Substitutions in an antibody Fv modelled against RaiA

The target is the ribosome-associated translation inhibitor RaiA from a candidate division TA06 bacterium.

Target sequence: MKNKLELTARHFDLTDNIRDFVEKKLTKFDKHNKYIINMRMVLEQENNRNHVELTIKTRDTIFSSKDEGYDLYISIDNVVDKMHSQLFKHRELFETRRKSS

Starting Fv, numbered sequentially along each chain: VH: QVQLVQSGSEVKKPGASVKVSCKASGYTFKKYGISWVRQAPGQGLEWMGWIYPRLGITKYGNNLQGRVTVTTDTSTATAYMEVRSLTSDDTAVYYCARVDMSSDDYGFDVWGQGTLVTVSS VL: DVVMTQSPLSLPVTLGQPASISCRSSQSLLLRDGNNHLNWFQQRPGQSPRRLIYKASNRDSGVPDRFSGSGSGTTFTLKISRVEAEDVGIYYCMQPFDYRVTFGQGTKVEIK

Predicted starting complex, target first:
Amino acid sequence: MKNKLELTARHFDLTDNIRDFVEKKLTKFDKHNKYIINMRMVLEQENNRNHVELTIKTRDTIFSSKDEGYDLYISIDNVVDKMHSQLFKHRELFETRRKSS
Amino acid sequence: QVQLVQSGSEVKKPGASVKVSCKASGYTFKKYGISWVRQAPGQGLEWMGWIYPRLGITKYGNNLQGRVTVTTDTSTATAYMEVRSLTSDDTAVYYCARVDMSSDDYGFDVWGQGTLVTVSS
Amino acid sequence: DVVMTQSPLSLPVTLGQPASISCRSSQSLLLRDGNNHLNWFQQRPGQSPRRLIYKASNRDSGVPDRFSGSGSGTTFTLKISRVEAEDVGIYYCMQPFDYRVTFGQGTKVEIK
Repeated sequence: MKNKLELTARHFDLTDNIRDFVEKKLTKFDKHNKYIINMRMVLEQENNRNHVELTIKTRDTIFSSKDEGYDLYISIDNVVDKMHSQLFKHRELFETRRKSS
Repeated sequence: QVQLVQSGSEVKKPGASVKVSCKASGYTFKKYGISWVRQAPGQGLEWMGWIYPRLGITKYGNNLQGRVTVTTDTSTATAYMEVRSLTSDDTAVYYCARVDMSSDDYGFDVWGQGTLVTVSS
Repeated sequence: DVVMTQSPLSLPVTLGQPASISCRSSQSLLLRDGNNHLNWFQQRPGQSPRRLIYKASNRDSGVPDRFSGSGSGTTFTLKISRVEAEDVGIYYCMQPFDYRVTFGQGTKVEIK
């Protein structure tokens, strides 16, 4: 999964702690590895504000989640959680349509 | 229903410590932060710090000079706040409040009933 | 830290008349999401604070519609269109979005 991740920081330096945290949080998508084409996370800091955007390209469509807040780790956790919910809902709807047909 | 129920009032001597508990019910404890706010008699609200149990993250106010520790016990859905090296200036009602770390306004939507801590010789 | 400044600090009001409380922040509370992250709280005598307004203008559940919030950037207002006896108490503005939460000094509303 981490080989499919592009992690970019704007206006600050990525630390090993931040990278390790992101990679650990993204392990929840390991079961979707064959479905996921790539992942991109952009981290941006501005005046004690953090902006985080996560984009996941899949075979079906592109999913996006974002968060803004005063703690970078909380914002990373929030975007990953939002993304997980989007992917779960999408897969559930796909499975429901198959059963109906 | 969402509730925060705090421990009872306390009387302490200067130099002692106090630990106030805040028991949460009616929601998934780990998914929300707990913030601590105090109010000295006749004074306004002063933020002390918060803890986010999901990530183990804490933040503290500047004016407490490292005397405050906030913790949680997720198995009992309880948050704790400890103030060390008490002085008479620490006499206040201490409140806990819930913080929605996933919302864009960070909440303070539910408050405990308050705990009076009196520091007197 | 973001400094929150309320005006007035004491507000005697006539029952049934409007009331207005101002709050000013030392930094803009407008985020890139287009929202102003400013909350208002009411503390009735002997009670815990209660949130009235979040994100400058949104009433919390169960808050009467006589309460309204407005403003943007660094200047915000809480209005009570018709003051009732139960509105007596202290009102606080608060910014939650800097990592150190700060409150205004409070505005004491009382019936004259």

All structures and binding outcomes here are computed, and none rests on a measured affinity.

The first variant, heavy-chain L55S/I57N, underperforms the starting design by a wide margin in silico. In that design, heavy-chain L55 lies against target F21, I74 and D77, and heavy-chain I57 also rests on I74. With these CDR-H2 residues made polar, the model cannot place the Fv reliably. Loss of nonpolar cover over the target's helices is a plausible cause, although the substitutions cannot be judged separately.

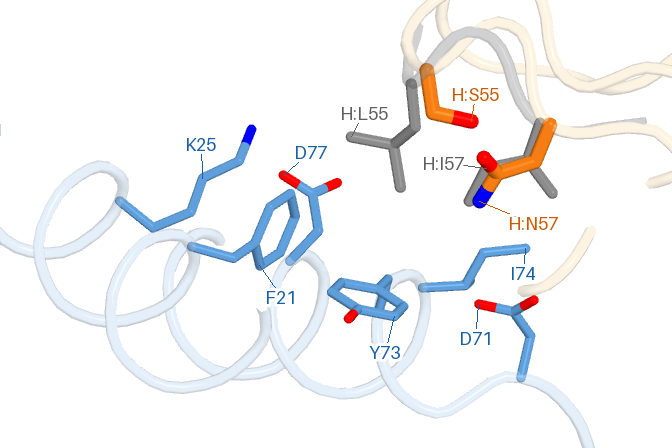
Heavy-chain L55S/I57N laid onto the earlier pose near target F21, I74 and D77, with old side chains gray, new ones orange and target residues blue. Here and below, any dashes link polar atoms that lie close in one sampled model; a bond that most other predictions lack is treated as absent in the text.

Light-chain R100P also underperforms the starting design, which remains the incumbent, the best design so far. Neither arginine nor proline at this CDR-L3 position holds a stable contact with RaiA. Light-chain S28 gains a backbone hydrogen bond to target R49, so the contacts do not explain the decline.

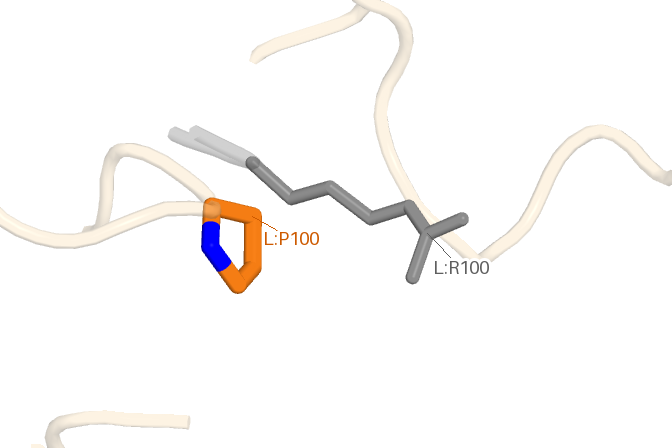
Light-chain R100P, with no target residue near enough to be drawn.

Heavy-chain R54K with light-chain N35S outperforms the incumbent in silico and replaces it. Heavy-chain R54 forms salt bridges with target D77 and D81 and leans on D77, but also brings its positive charge near target K25 and K28. Lysine keeps the salt bridges without that close approach, which may relieve repulsion. Light-chain position 35 has no lasting target contact before or after, yet its share in the gain cannot be excluded.

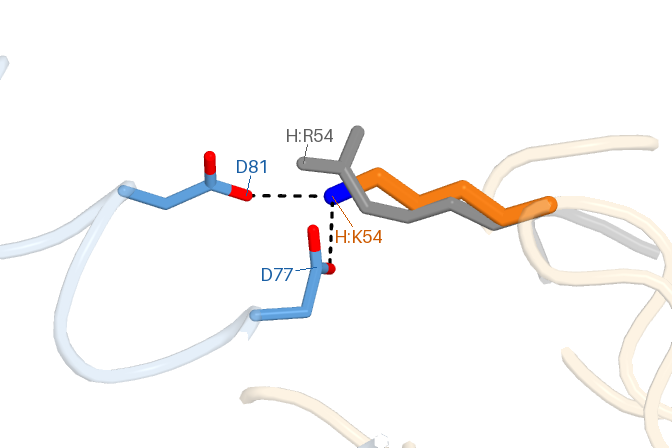
Heavy-chain R54K beside target D77 and D81.

Combining heavy-chain L55F with light-chain D98L gives a variant that underperforms heavily. Phenylalanine meets target F21, I74 and D77, as leucine does. Light-chain D98 only grazes target Y70, whereas L98 settles against target R49. Elsewhere, heavy-chain K59 loses its salt bridge to target D71, and light-chain F97 exchanges target Y70 for E68. These shifts suggest a disturbed fit, for which either substitution could be responsible.

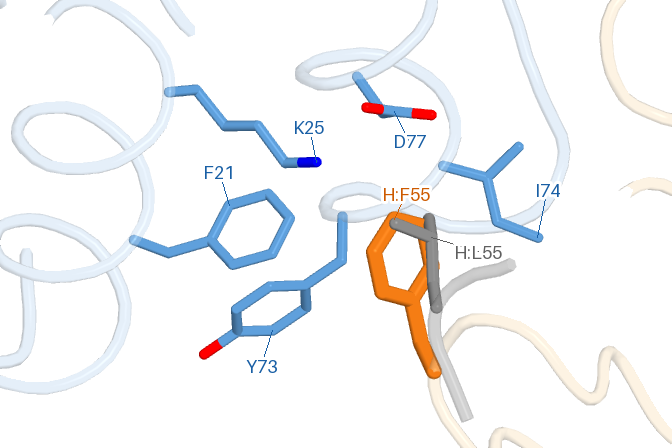
Heavy-chain L55F among target F21, K25, Y73, I74 and D77.

Heavy-chain M101F/F108I outperforms the incumbent and is carried forward. In CDR-H3, F101 preserves the methionine's contact with target I74 and its backbone hydrogen bond to target N78, while position 108 stays out of the interface. Heavy-chain Y106 gains contact with target G69 and Y70, and light-chain F97 makes a backbone hydrogen bond to target R49, although the salt bridge from heavy-chain K59 to target D71 lapses. The benefit may come from a resettling of the loops, and cannot be assigned to either substitution.

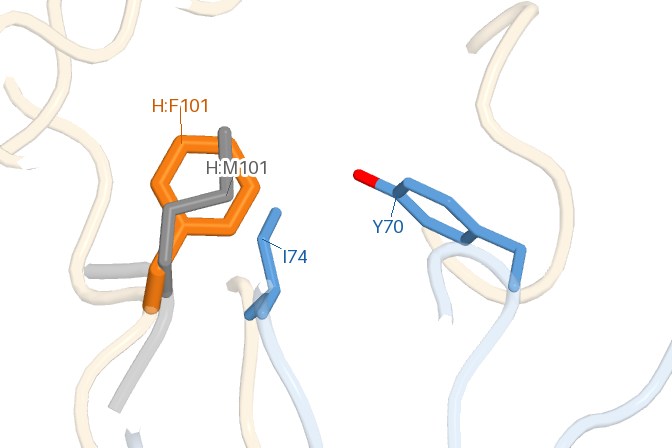
Heavy-chain M101F next to target Y70 and I74.

The pairing of heavy-chain Y106D and light-chain F97L underperforms in silico. The ring of heavy-chain Y106 lies across target G69 and Y70, and aspartate retains no dependable contact. A short, negative side chain is probably a poor replacement beside a target tyrosine flanked by acidic residues. Light-chain L97 still touches target R49 but lacks the backbone hydrogen bond, so either loss could matter.

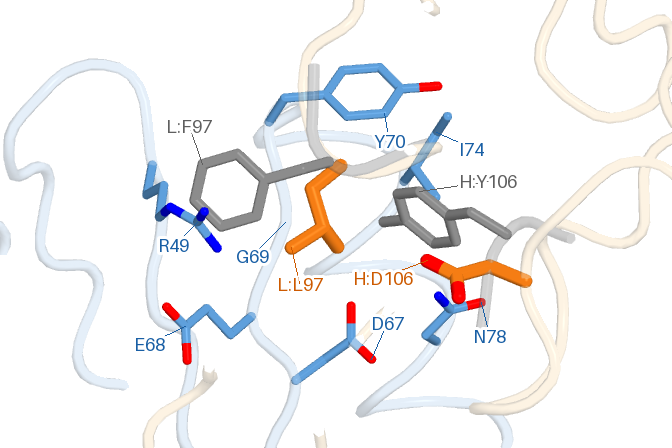
Heavy-chain Y106D and light-chain F97L, with target residues including R49, G69 and Y70.

On its own, heavy-chain L55F underperforms the incumbent by a large margin. The ring keeps leucine's partners and extends to target K25, yet heavy-chain Y106 leaves target G69 and light-chain F97 loses its hydrogen bond to target R49. The bulkier side chain may tilt the Fv, gaining local contact at the expense of more distant loops.

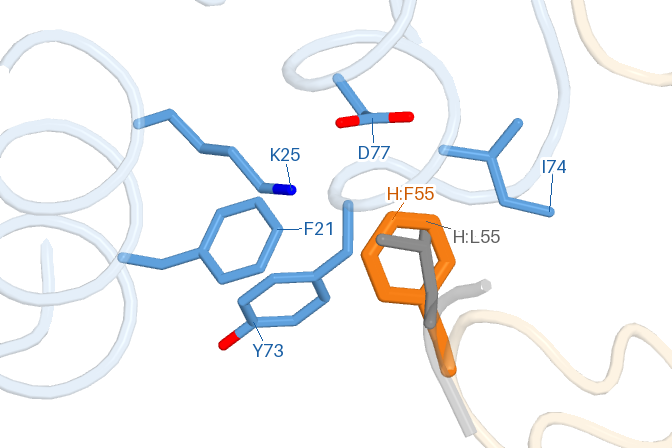
Heavy-chain L55F near target F21, K25, I74 and D77.

Introduced into the present incumbent, light-chain R100P outperforms it and is retained. The position again makes no persistent contact with RaiA. However, heavy-chain K59 recovers its salt bridge to target D71, and heavy-chain W50 gains contact with target I74 as heavy-chain I57 loses it. Proline restricts the backbone and might act indirectly through the shape of CDR-L3. Since the same substitution sets back the starting design, its effect appears to depend on the surrounding sequence.

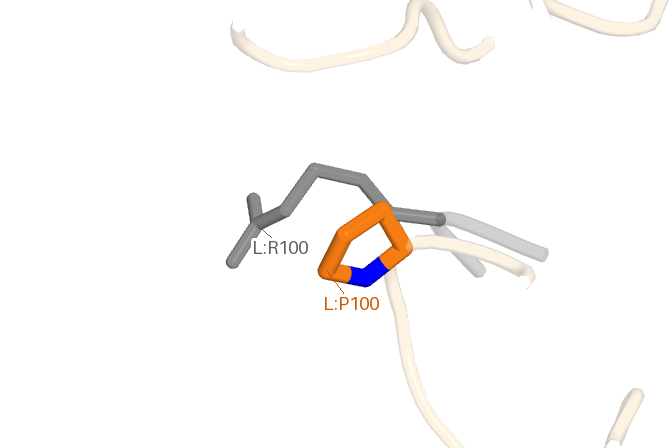
Light-chain R100P, shown without target residues because none lies close by.

Heavy-chain F101R together with light-chain Y99K underperforms severely in silico. Arginine hydrogen-bonds to target N78 and forms a salt bridge with D81, but gives up the nonpolar contact with I74. Light-chain K99 still lies against target Y70, as the tyrosine does, but heavy-chain W50 loses its hydrogen bond to that residue. Heavy-chain K54 also moves near target K25. The new polar interactions seem not to compensate for weaker coverage of Y70 and I74, though the blame cannot be divided between the substitutions.

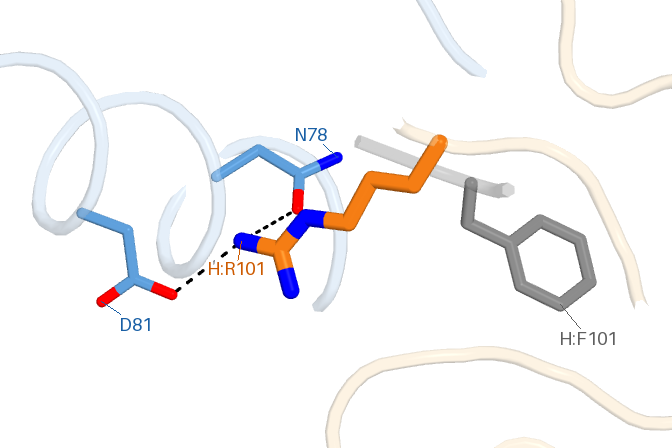
Heavy-chain F101R with target N78 and D81, the old binder laid onto the new pose.

Heavy-chain L55F, now alongside the light-chain proline, underperforms the incumbent. Phenylalanine again adds target K25 to F21, I74 and D77, and heavy-chain I57 returns to I74. No lost contact accounts for this result, but it agrees with a preference for leucine's size and shape.

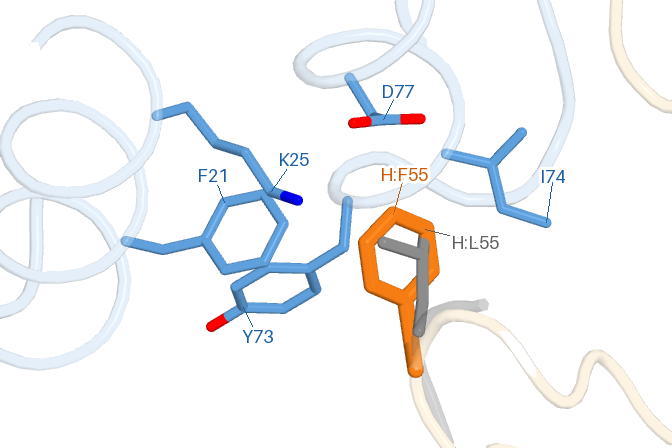
Heavy-chain L55F facing target F21, K25, Y73, I74 and D77.

The reversion heavy-chain F101M performs on a par with the incumbent and is not kept. Methionine covers target I74 and preserves the backbone hydrogen bond to N78. An aromatic ring thus appears unnecessary here, which hints that the earlier gain owes something to heavy-chain F108I, a substitution never examined alone.

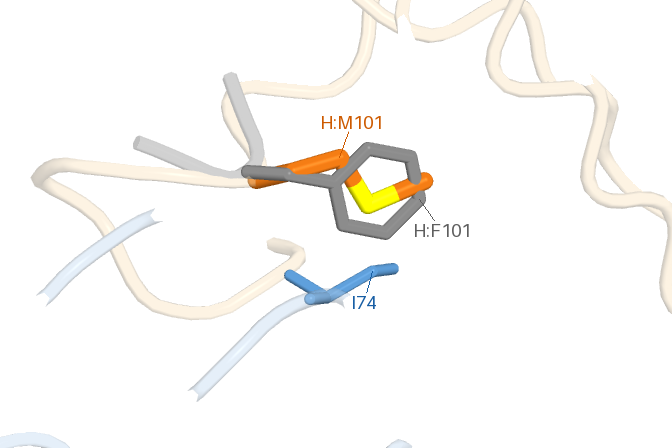
Heavy-chain F101M against target I74.

With heavy-chain F101L/S102G, performance in silico is essentially unchanged, and the incumbent stays. Leucine makes the same contacts with target I74 and N78 as phenylalanine, while glycine, like serine, merely brushes N78. Heavy-chain Y106 slips off I74 without evident cost. Position 101 seems to accept several hydrophobic shapes, and the neighbouring hydroxyl looks dispensable.

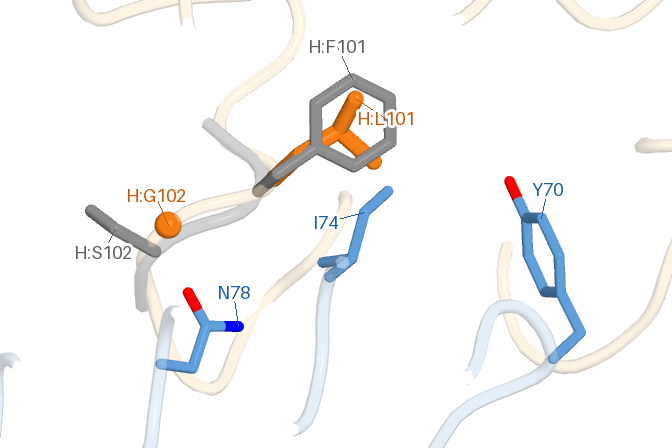
Heavy-chain F101L/S102G beside target Y70, I74 and N78.

Heavy-chain L55F/Y106D underperforms drastically. In the incumbent, heavy-chain L55 covers target F21, I74 and D77, and heavy-chain Y106 spans target Y70 and I74. The variant has no trustworthy placement, so its contacts cannot be read. Altering residues that both meet I74 may remove too much of the fit at once.

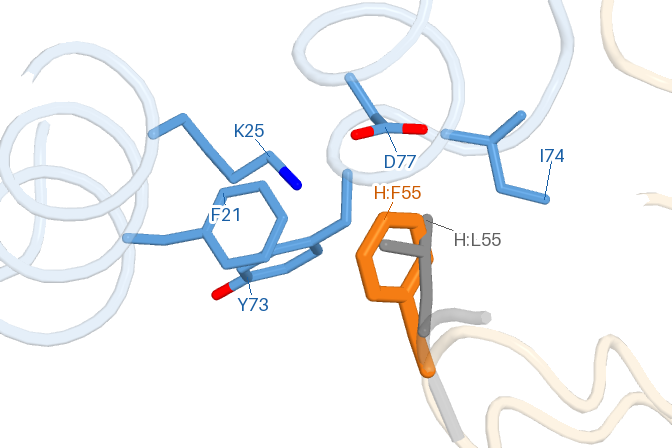
Heavy-chain L55F with target F21, K25, Y73, I74 and D77.

Light-chain H37Q/D98N neither outperforms nor underperforms the incumbent, and is set aside. Light-chain position 37 has no regular target partner in either form. Light-chain D98 skims target N48, R49 and Y70, whereas the neutral asparagine sits more firmly on R49. Light-chain R32 gains contact with target E68 as heavy-chain Y106 leaves target I74. The negative charge at position 98 appears to contribute little.

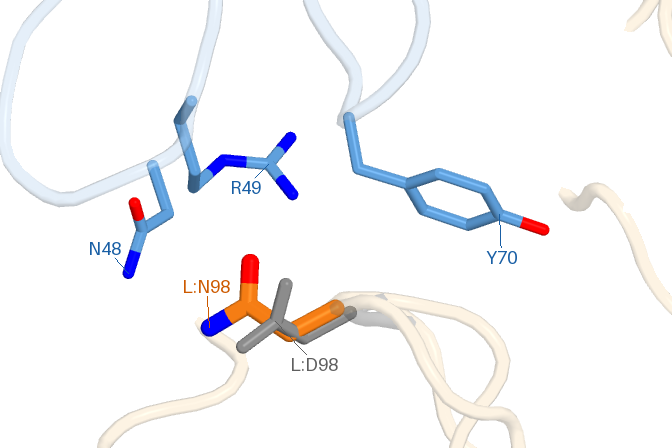
Light-chain D98N near target N48, R49 and Y70.

Heavy-chain L55P underperforms by a wide margin in silico. Proline retains target F21 but no longer reaches I74 or D77, and renewed contact between heavy-chain I57 and I74 does not rescue it. Its compact ring probably underfills the site and may also distort CDR-H2.

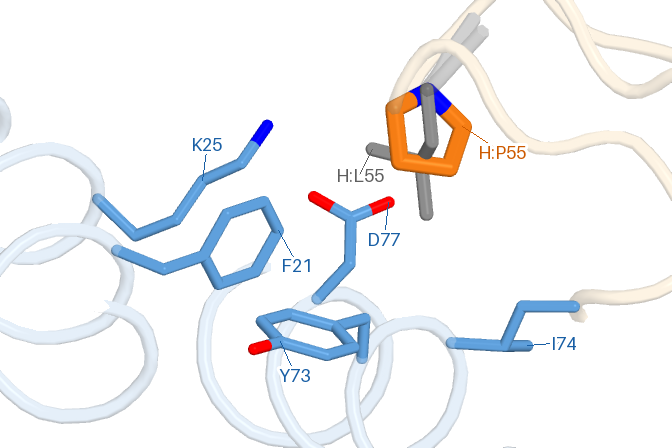
Heavy-chain L55P among target F21, K25, Y73, I74 and D77.

The best design overall carries heavy-chain R54K/M101F/F108I and light-chain N35S/R100P. It far outperforms the starting design in silico, with a confidently modelled interface.

Final Fv: VH: QVQLVQSGSEVKKPGASVKVSCKASGYTFKKYGISWVRQAPGQGLEWMGWIYPKLGITKYGNNLQGRVTVTTDTSTATAYMEVRSLTSDDTAVYYCARVDFSSDDYGIDVWGQGTLVTVSS VL: DVVMTQSPLSLPVTLGQPASISCRSSQSLLLRDGSNHLNWFQQRPGQSPRRLIYKASNRDSGVPDRFSGSGSGTTFTLKISRVEAEDVGIYYCMQPFDYPVTFGQGTKVEIK

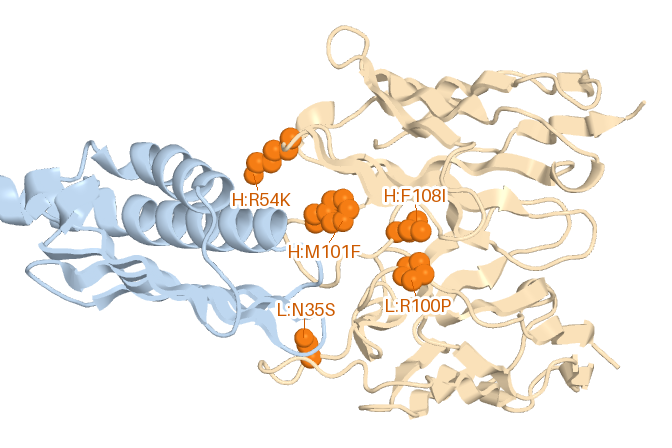
The whole final complex, with the target pale blue, the binder pale orange and side chains that differ from the start as orange spheres.

The predictions favor a binder that covers target Y70 and I74 with nonpolar and aromatic side chains. Heavy-chain position 55 is best served by leucine, bridging target F21, I74 and D77. Heavy-chain position 101 accepts phenylalanine, methionine or leucine over I74, with its backbone bonded to target N78. Heavy-chain W50, Y52 and Y106 and light-chain Y99 complete this cover, though none is tested alone.

Around that patch, the models favor positive charges facing the target's acidic residues: heavy-chain K54 at D77 and D81, clear of K25 and K28, and heavy-chain K59 at D71. Light-chain R32, never varied, pairs with target E44 and E46 and hydrogen-bonds to H51, while light-chain F97 holds target R49. The predictions disfavor phenylalanine or proline at heavy-chain position 55, as well as combinations that put polar or charged residues in place of the cover over Y70 and I74. Changes outside the interface, such as light-chain P100, need to be judged afresh in each sequence background.